# Binder mutations against a bacterial PilZ domain-containing protein

The target is a bacterial PilZ domain-containing protein.

Target sequence: MSSERREGPRLDILGELNGEMMVFQAMNVRDLSTTGAKVETPFALQLDSIHEFRLTLGERSVVVKGRVAHCQISDVEQEHISYQTGIEFVDLGDKVTEAIDTFLETVRTERRGGI

Starting binder sequence: SNIVVFHLRKQYKAHLKIKQLSDDIIEYVITADDGTVVTLYYNKKTGKVEAILRDPDGNESKIDPSNVEFRADKESQKNVKPGVPLDPLGGKAQ

The two are predicted to dock like this:
């Protein structure tokens, strides 16, 4: 019965774990300031809800909390819906604020640096 | 150049099952409490990872594997056979 071990690999369970999954969903950025952002998403977010965002500024990343200040449909093309969402940042620390400020100043300087 | 990317961070309680599908392919199935399922296929020979997200409504989409992380509870880590690659699951141990 089970005495013969000639078979090649069968579907083997290598492990089972409980834990947490994190999924990072990309959003198109339309506008960014130290107080908030406008983004576009293929999904709606609940008004006044608070979410965490990973904000990648060139080669640096920061995590910010933001409240949904507005969310509205911006485009509808056959089976595709786009929402424009306004995010107000909340509880920014000085370091995160400085990171955003530095990035925005870098962008402004590069746009003017040809002078 | 100066690229701005926002990611909404969604976090789920989840269960991970790891299976050997063939000599070269390992499958990681992460099932979230809300019915979201992320499946990663790791090819040990090429090092390539593919990830598929299935939402609770059954819609599937290919996603970037670097946008998925799994962090195991400490007690369950003993339930993984030695030598199983965990790099495809991303993230740093916490």
């Amino acid at each position: 019965m089970s005495s013969e071990r000639r078979e090649g690999p069968r579907l083997d369970i290598l492990g089972e774990l409980n834990g947490e999954m994190m999924v990072f969903q990309a959003m198109n950025v339309r506008d960014l300031s130290t107080t908030g952002a406008k983004v576009e998403t293929p999904f709606a977010l609940q008004l006044d809800s608070i979410h965490e965002f990973r904000l990648t500024l060139g080669e640096r990343s920061v995590v910010v909390k933001g409240r949904v200040a507005h969310c509205q449909i911006s485009d509808v093309e056959q089976e595709h819906i786009s929402y424009q969402t306004g995010i107000e940042f909340v509880d920014l620390g000085d370091k995160v604020t400085e990171a955003i400020d530095t990035f925005l100043e870098t962008v402004r300087t590069e746009r003017r640096g040809g002078i | 150049s100066n690229i701005v990317v926002f990611h909404l961070r969604k976090q789920y309680k989840a269960h991970l099952k790891i299976k050997q599908l063939s000599d070269d392919i390992i499958e990681y199935v992460i099932t979230a409490d809300d019915g979201t399922v992320v499946t990663l296929y790791y090819n040990k020979k090429t090092g390539k990872v593919e990830a598929i997200l299935r939402d609770p409504d059954g819609n599937e989409s290919k996603i970037d594997p670097s946008n998925v992380e799994f962090r195991a509870d400490k007690e369950s880590q003993k339930n993984v056979k030695p030598g199983v690659p965990l790099d495809p699951l991303g993230g740093k141990a916490q």

All structures here are predicted, and each mutation's effect is inferred from a model's assessment of the interface rather than measured.

1. The starting binder is our reference, and the first round puts arginine in place of Gln11, a first-strand residue that hydrogen-bonds to target Glu20 and rests against Glu20 and Met22. By the model, the variant is about as likely to bind as before. Arg11 touches Glu20 without forming a salt bridge, so the added charge seems to go unused. The reference stays.

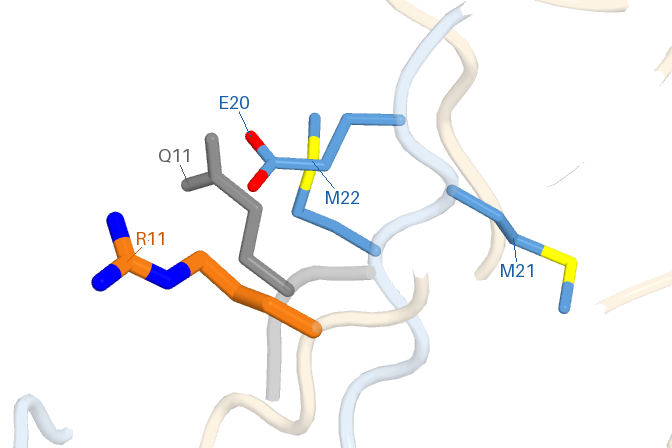
Arginine (orange) in place of binder Gln11 (gray), with target Glu20, Met21 and Met22 in blue. The close-ups each come from a single predicted structure, whose polar contacts are dashed; only those that persist from model to model count as bonds in the text.

2. This round combines lysine in place of Gln11 with aspartate in place of Asn79, a helix residue whose backbone bonds to that of target Glu16. The predicted likelihood of binding is essentially unchanged, and neither mutation is kept. Lys11 lies against Glu20 and Met22, while binder Lys19 loses touch with target Leu11 and Ile13. Asp79 retains the backbone bond, which needs no particular side chain.

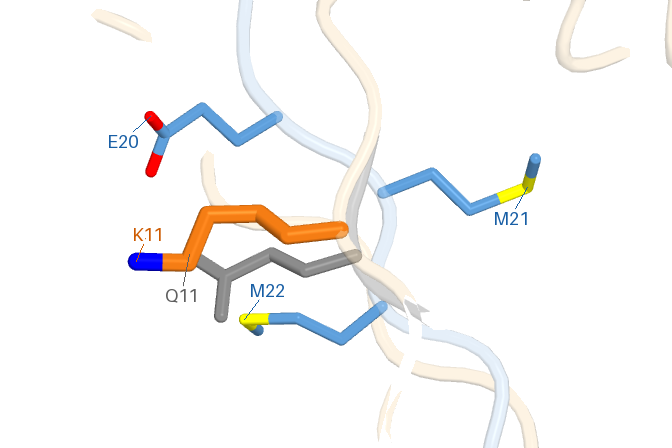
Lysine in place of binder Gln11, beside target Glu20, Met21 and Met22.

3. Methionine in place of Gln11 removes the amide that bonds to target Glu20. The model finds binding no more or less likely. Met11 contacts only target Met22, which suggests that the glutamine's hydrogen bond is dispensable. Gln11 remains in the reference.

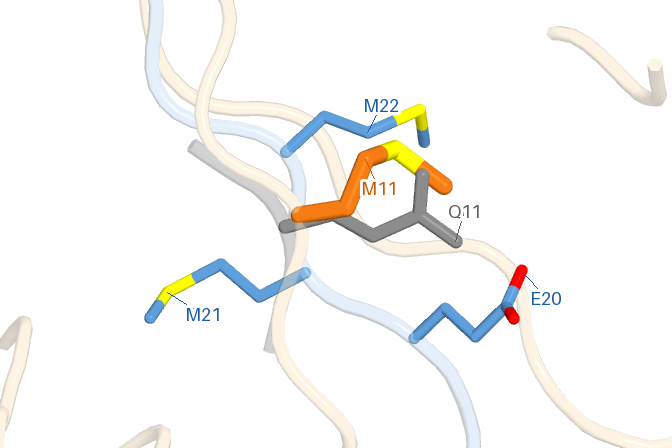
Methionine in place of binder Gln11, beside target Glu20, Met21 and Met22.

4. Next come leucine in place of Lys10, in the first strand, and asparagine in place of Asp73, in a loop. Lys10 pairs through its backbone with target Val23, and Asp73 does so with Asn18, which it also leans against. Modelled binding is about as likely as for the reference, which stands. All these contacts survive, probably because they depend mostly on the main chain.

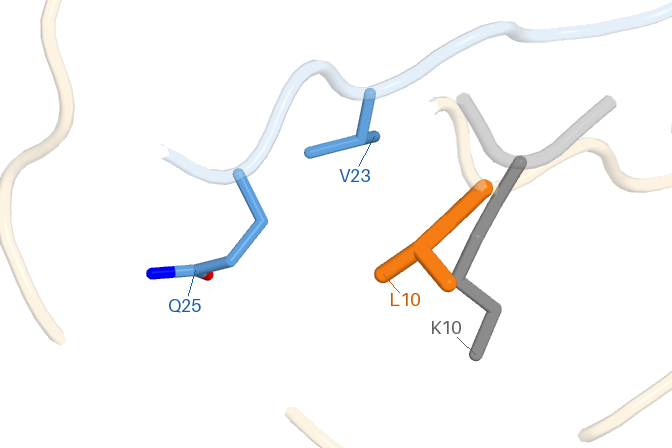
Leucine in place of binder Lys10, near target Val23 and Gln25.

5. Farther along the first strand, glutamine goes in place of Lys17, which forms a salt bridge with target Glu16. The computed chance of binding holds level, and the mutation is set aside. Gln17 hydrogen-bonds to Glu16 and reaches target Ile13, so a neutral polar side chain can apparently stand in for the charged one.

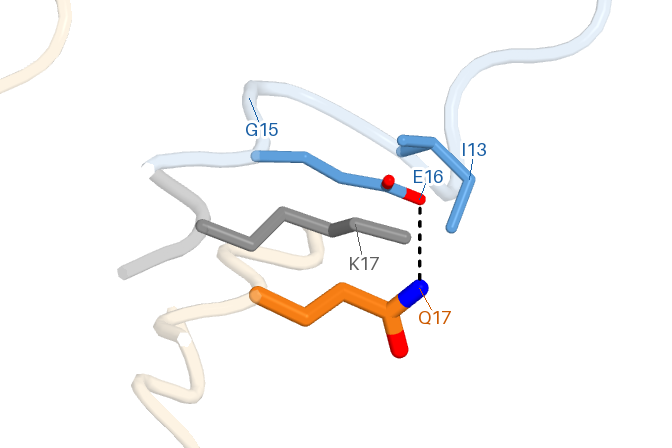
Glutamine in place of binder Lys17, with target Ile13, Gly15 and Glu16.

6. Lysine in place of Ala14 arrives together with tryptophan in place of Arg71. Ala14, in the first strand, pairs with the backbone of target Gly19; Arg71, in the sixth, pairs with Glu20 and touches Met22. This variant is less likely to bind, by the model, and is dropped. Lys14 presses against target Gly19, Glu20 and Met21, while Trp71 loses Met22. Farther away, binder Val4 leaves target Phe103, and binder Val5 and Phe6 lose their backbone bonds to target Thr56 and Met27. This round alone cannot assign the loss to either mutation.

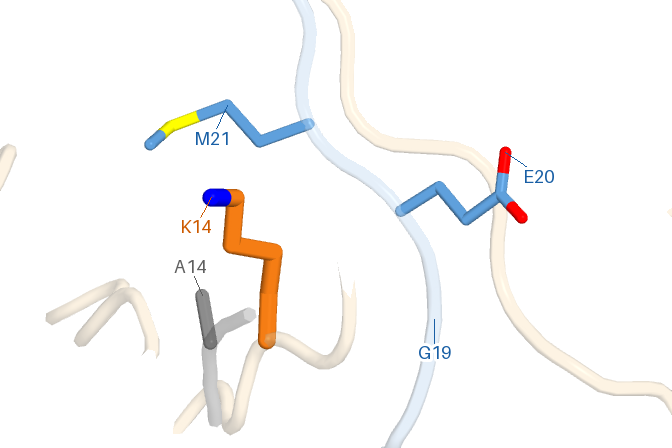
Lysine in place of binder Ala14, with target Gly19, Glu20 and Met21.

7. Arginine in place of Ala14, the backbone partner of target Gly19, is now the sole mutation. The model makes binding less likely, so alanine stays. Arg14 meets the same target residues as Lys14, and the same contacts at binder positions 4 to 6 disappear, although Phe6 finds a backbone bond to target Gln25. The shared pattern suggests that a long, positive side chain here disturbs strand pairing some distance away.

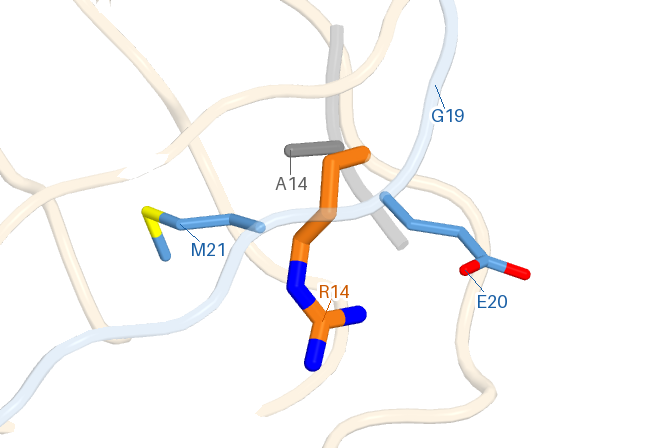
Arginine in place of binder Ala14, with target Gly19, Glu20 and Met21.

8. In the binder's N-terminal loop, phenylalanine goes in place of Asn2, which touches target Phe103 and hydrogen-bonds to Glu110. Predicted binding is about as likely either way, leaving the reference as it is. Phe2 rests against Glu110 and makes no steady contact with Phe103, so the ring seems to find no useful hydrophobic partner.

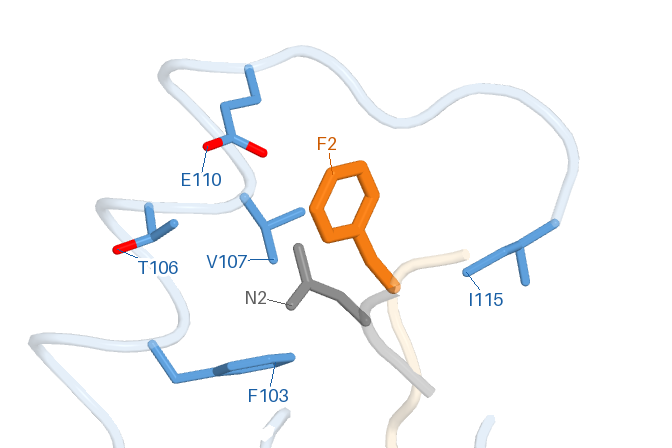
Phenylalanine in place of binder Asn2, near target Phe103, Thr106, Val107 and Glu110.

9. Valine in place of Ala72 enlarges a sixth-strand side chain that sits against target Leu17. The model sees no real change in the likelihood of binding, and alanine is retained. Val72 still touches Leu17, but binder Phe70 no longer does, and binder Phe6 loses target Leu32. The extra bulk may simply redistribute the packing around Leu17.

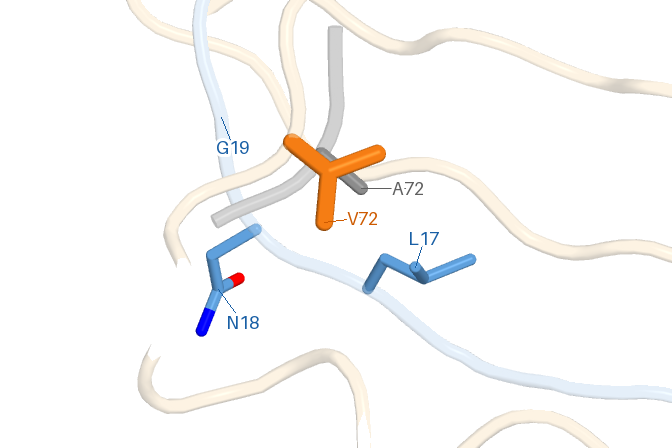
Valine in place of binder Ala72, with target Leu17, Asn18 and Gly19.

10. This round pairs proline in place of Ile3 with arginine in place of Gln11. Ile3, in the N-terminal loop, bonds through its backbone to target Gly58, while Gln11 contacts Glu20 and Met22. By the model, the pair is more likely to bind, and both mutations enter the reference. Pro3 has no stable target contact here, whereas Arg11 forms salt bridges with target Glu20 and Glu52 and touches Met22. Binder Asn2 loses target Phe103, and binder Phe6 loses Phe53. The bridges could explain the gain, but arginine alone neither formed them nor helped in round 1. Proline may therefore contribute, perhaps by stiffening the loop, though it is not tested separately.

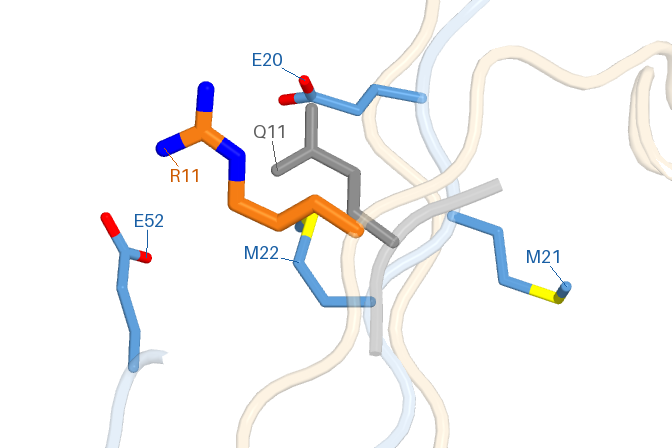
Arginine in place of binder Gln11, with target Glu20, Met21, Met22 and Glu52.

11. Tyrosine goes in place of Leu8, a first-strand residue that pairs with the backbone of target Gln25 and nestles against His51 and Phe53. Binding becomes less likely in the prediction, and leucine stays. Tyr8 keeps those contacts and adds target Met27, Phe43 and Leu45, while binder Phe6 regains target Phe53 and loses Leu32. Touching more of the target need not mean fitting it better: the ring may crowd this largely hydrophobic site or bury its hydroxyl without a partner.

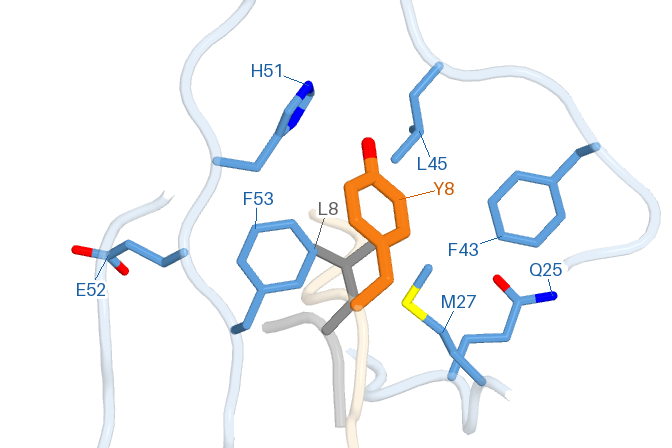
Tyrosine in place of binder Leu8, among target Gln25, Met27, Phe43, Leu45, His51 and Phe53.

12. At the start of the first strand, lysine goes in place of Val5, whose backbone bonds to that of target Thr56. The variant is far more likely to bind, by the model, and becomes the reference. Lys5 makes the same backbone bond and no new contact. Binder Phe6 trades target Leu32 for Phe53, but it also did so in the unfavorable round 11, so the contacts do not explain this large gain. Longer-range electrostatics or a better match to a solvent-facing position are possibilities.

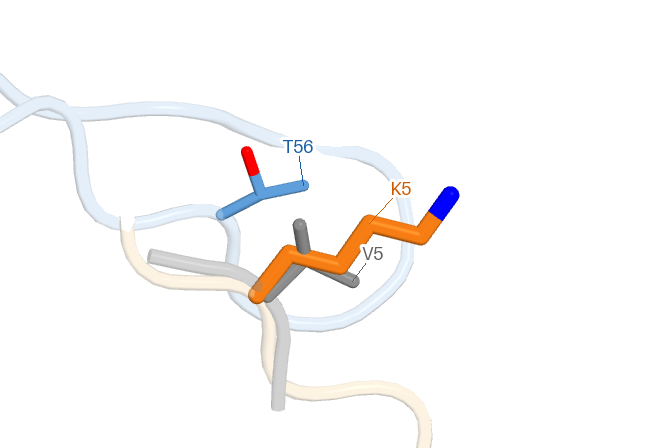
Lysine in place of binder Val5, beside target Thr56.

13. Glutamine in place of Lys19 is tried with tryptophan in place of Phe70. Lys19, in the first strand, now only grazes target Asp12, Ile13 and Leu14, while Phe70, in the sixth, covers the target from Leu17 to Met21. The modelled chance of binding is much the same, and neither mutation carries forward. Gln19 contacts target Leu11 and Ile13, and binder Lys17 loses its salt bridge to Glu16. Trp70 covers the same stretch as phenylalanine, so the larger ring appears to reach nothing new.

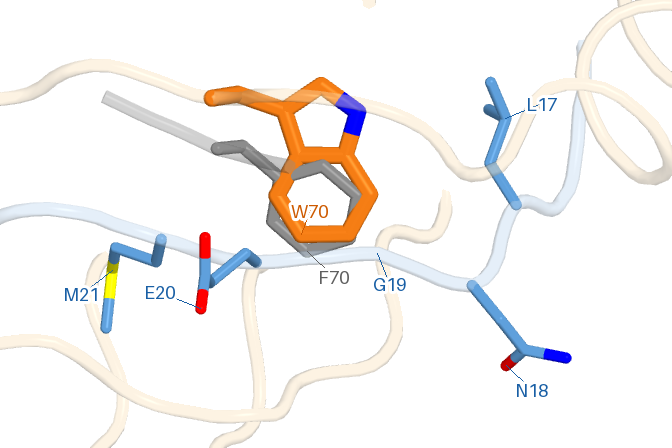
Tryptophan in place of binder Phe70, with the target stretch from Leu17 to Met21.

14. Methionine goes in place of Phe6 in the first strand. The phenylalanine pairs with the backbone of target Met27 and sits among Met27, Val29, Ala37, Val39, Phe53, Leu55 and Phe89. The model judges this variant more likely to bind, making it the new reference. Met6 keeps the backbone bond and most of the pocket, giving up packing against Met27 and Phe89 while reaching target Ile87. A flexible hydrophobic chain may settle into this space more easily than a rigid ring.

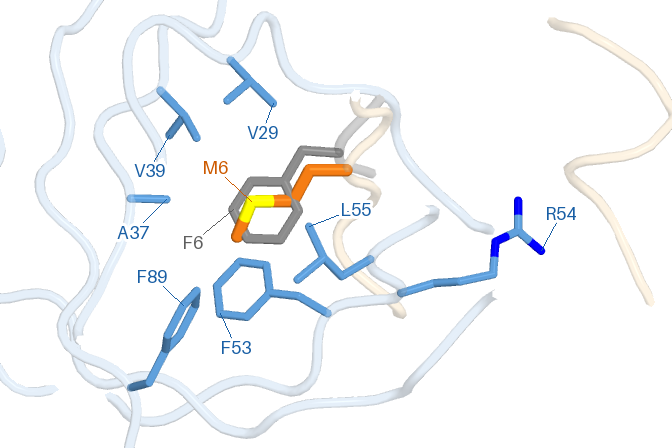
Methionine in place of binder Phe6, among target Val29, Ala37, Val39, Phe53, Leu55 and Phe89.

15. Glutamate in place of His15 alters a first-strand residue that lies against target Glu16 and hydrogen-bonds to Asn18 and the backbone of Leu17. Binding is predicted to be about equally likely, so the reference keeps histidine. Glu15 only brushes Leu17 and Asn18, binder Lys17 loses its salt bridge, and binder Ser76 gains packing against Asn18. The lost polar contacts probably contribute little overall, as is common where water competes for them.

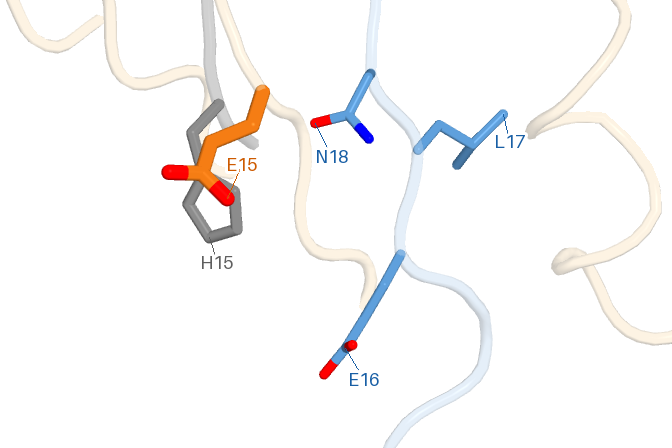
Glutamate in place of binder His15, with target Glu16, Leu17 and Asn18.

16. Arginine goes in place of Lys19, which makes only glancing contact with target Asp12, Ile13 and Leu14. By the model, the variant is neither more nor less likely to bind, and it is not kept. Arg19 and binder Lys17 both reach target Ile13, while binder Asn2 gains target Gly58 and binder Pro3 loses a contact it had acquired with Phe103. As in round 13, closer contact from position 19 seems to matter little.

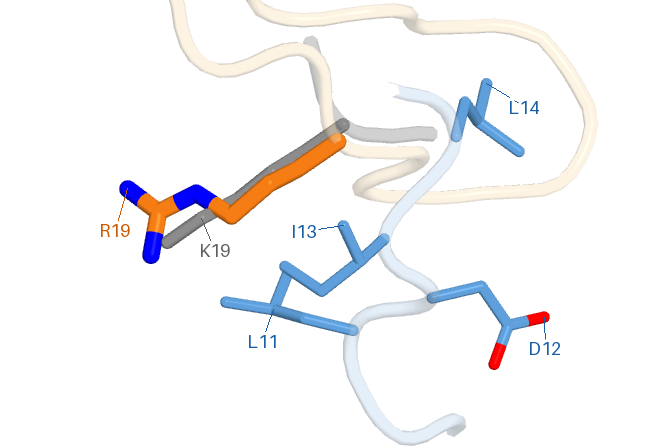
Arginine in place of binder Lys19, near target Leu11, Asp12, Ile13 and Leu14.

The best design is the reference from round 14, with proline in place of Ile3, lysine in place of Val5, methionine in place of Phe6 and arginine in place of Gln11. By the model, it is far more likely to bind than the starting binder, and its interface is predicted with confidence.

Final binder sequence: SNPVKMHLRKRYKAHLKIKQLSDDIIEYVITADDGTVVTLYYNKKTGKVEAILRDPDGNESKIDPSNVEFRADKESQKNVKPGVPLDPLGGKAQ

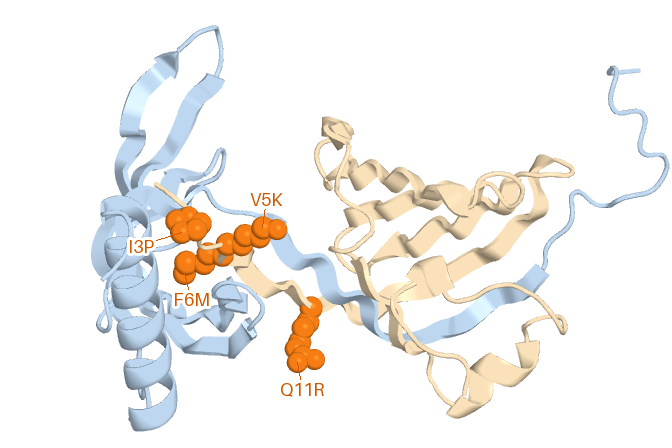
The whole final complex, with the target pale blue, the binder pale orange and the side chains that differ from the start as orange spheres.

Against this target, the predictions favor extensive backbone pairing. The binder's first strand runs along the target between Asp12 and Met27 and also pairs with Glu52, Arg54 and Thr56, while binder residues 67 to 73 pair with the stretch from Asn18 to Phe24. Hydrophobic side chains complete the interface: binder Val4, Met6 and Leu8 meet the target's core, Leu16 and Ile18 cover target Leu17, and Tyr12 and Phe70 cover Met21.

Among the side chains tried, the predictions favor lysine at binder position 5, flexible methionine at 6, leucine at 8 and small alanine at 14. They also favor proline at 3 combined with arginine at 11, facing target Glu20. Positions 2, 10, 15, 17, 19, 70, 72, 73 and 79 tolerate the tested mutations without benefit. The changes to avoid are tyrosine at 8 and long, positive side chains at 14, which add local contacts yet make predicted binding less likely.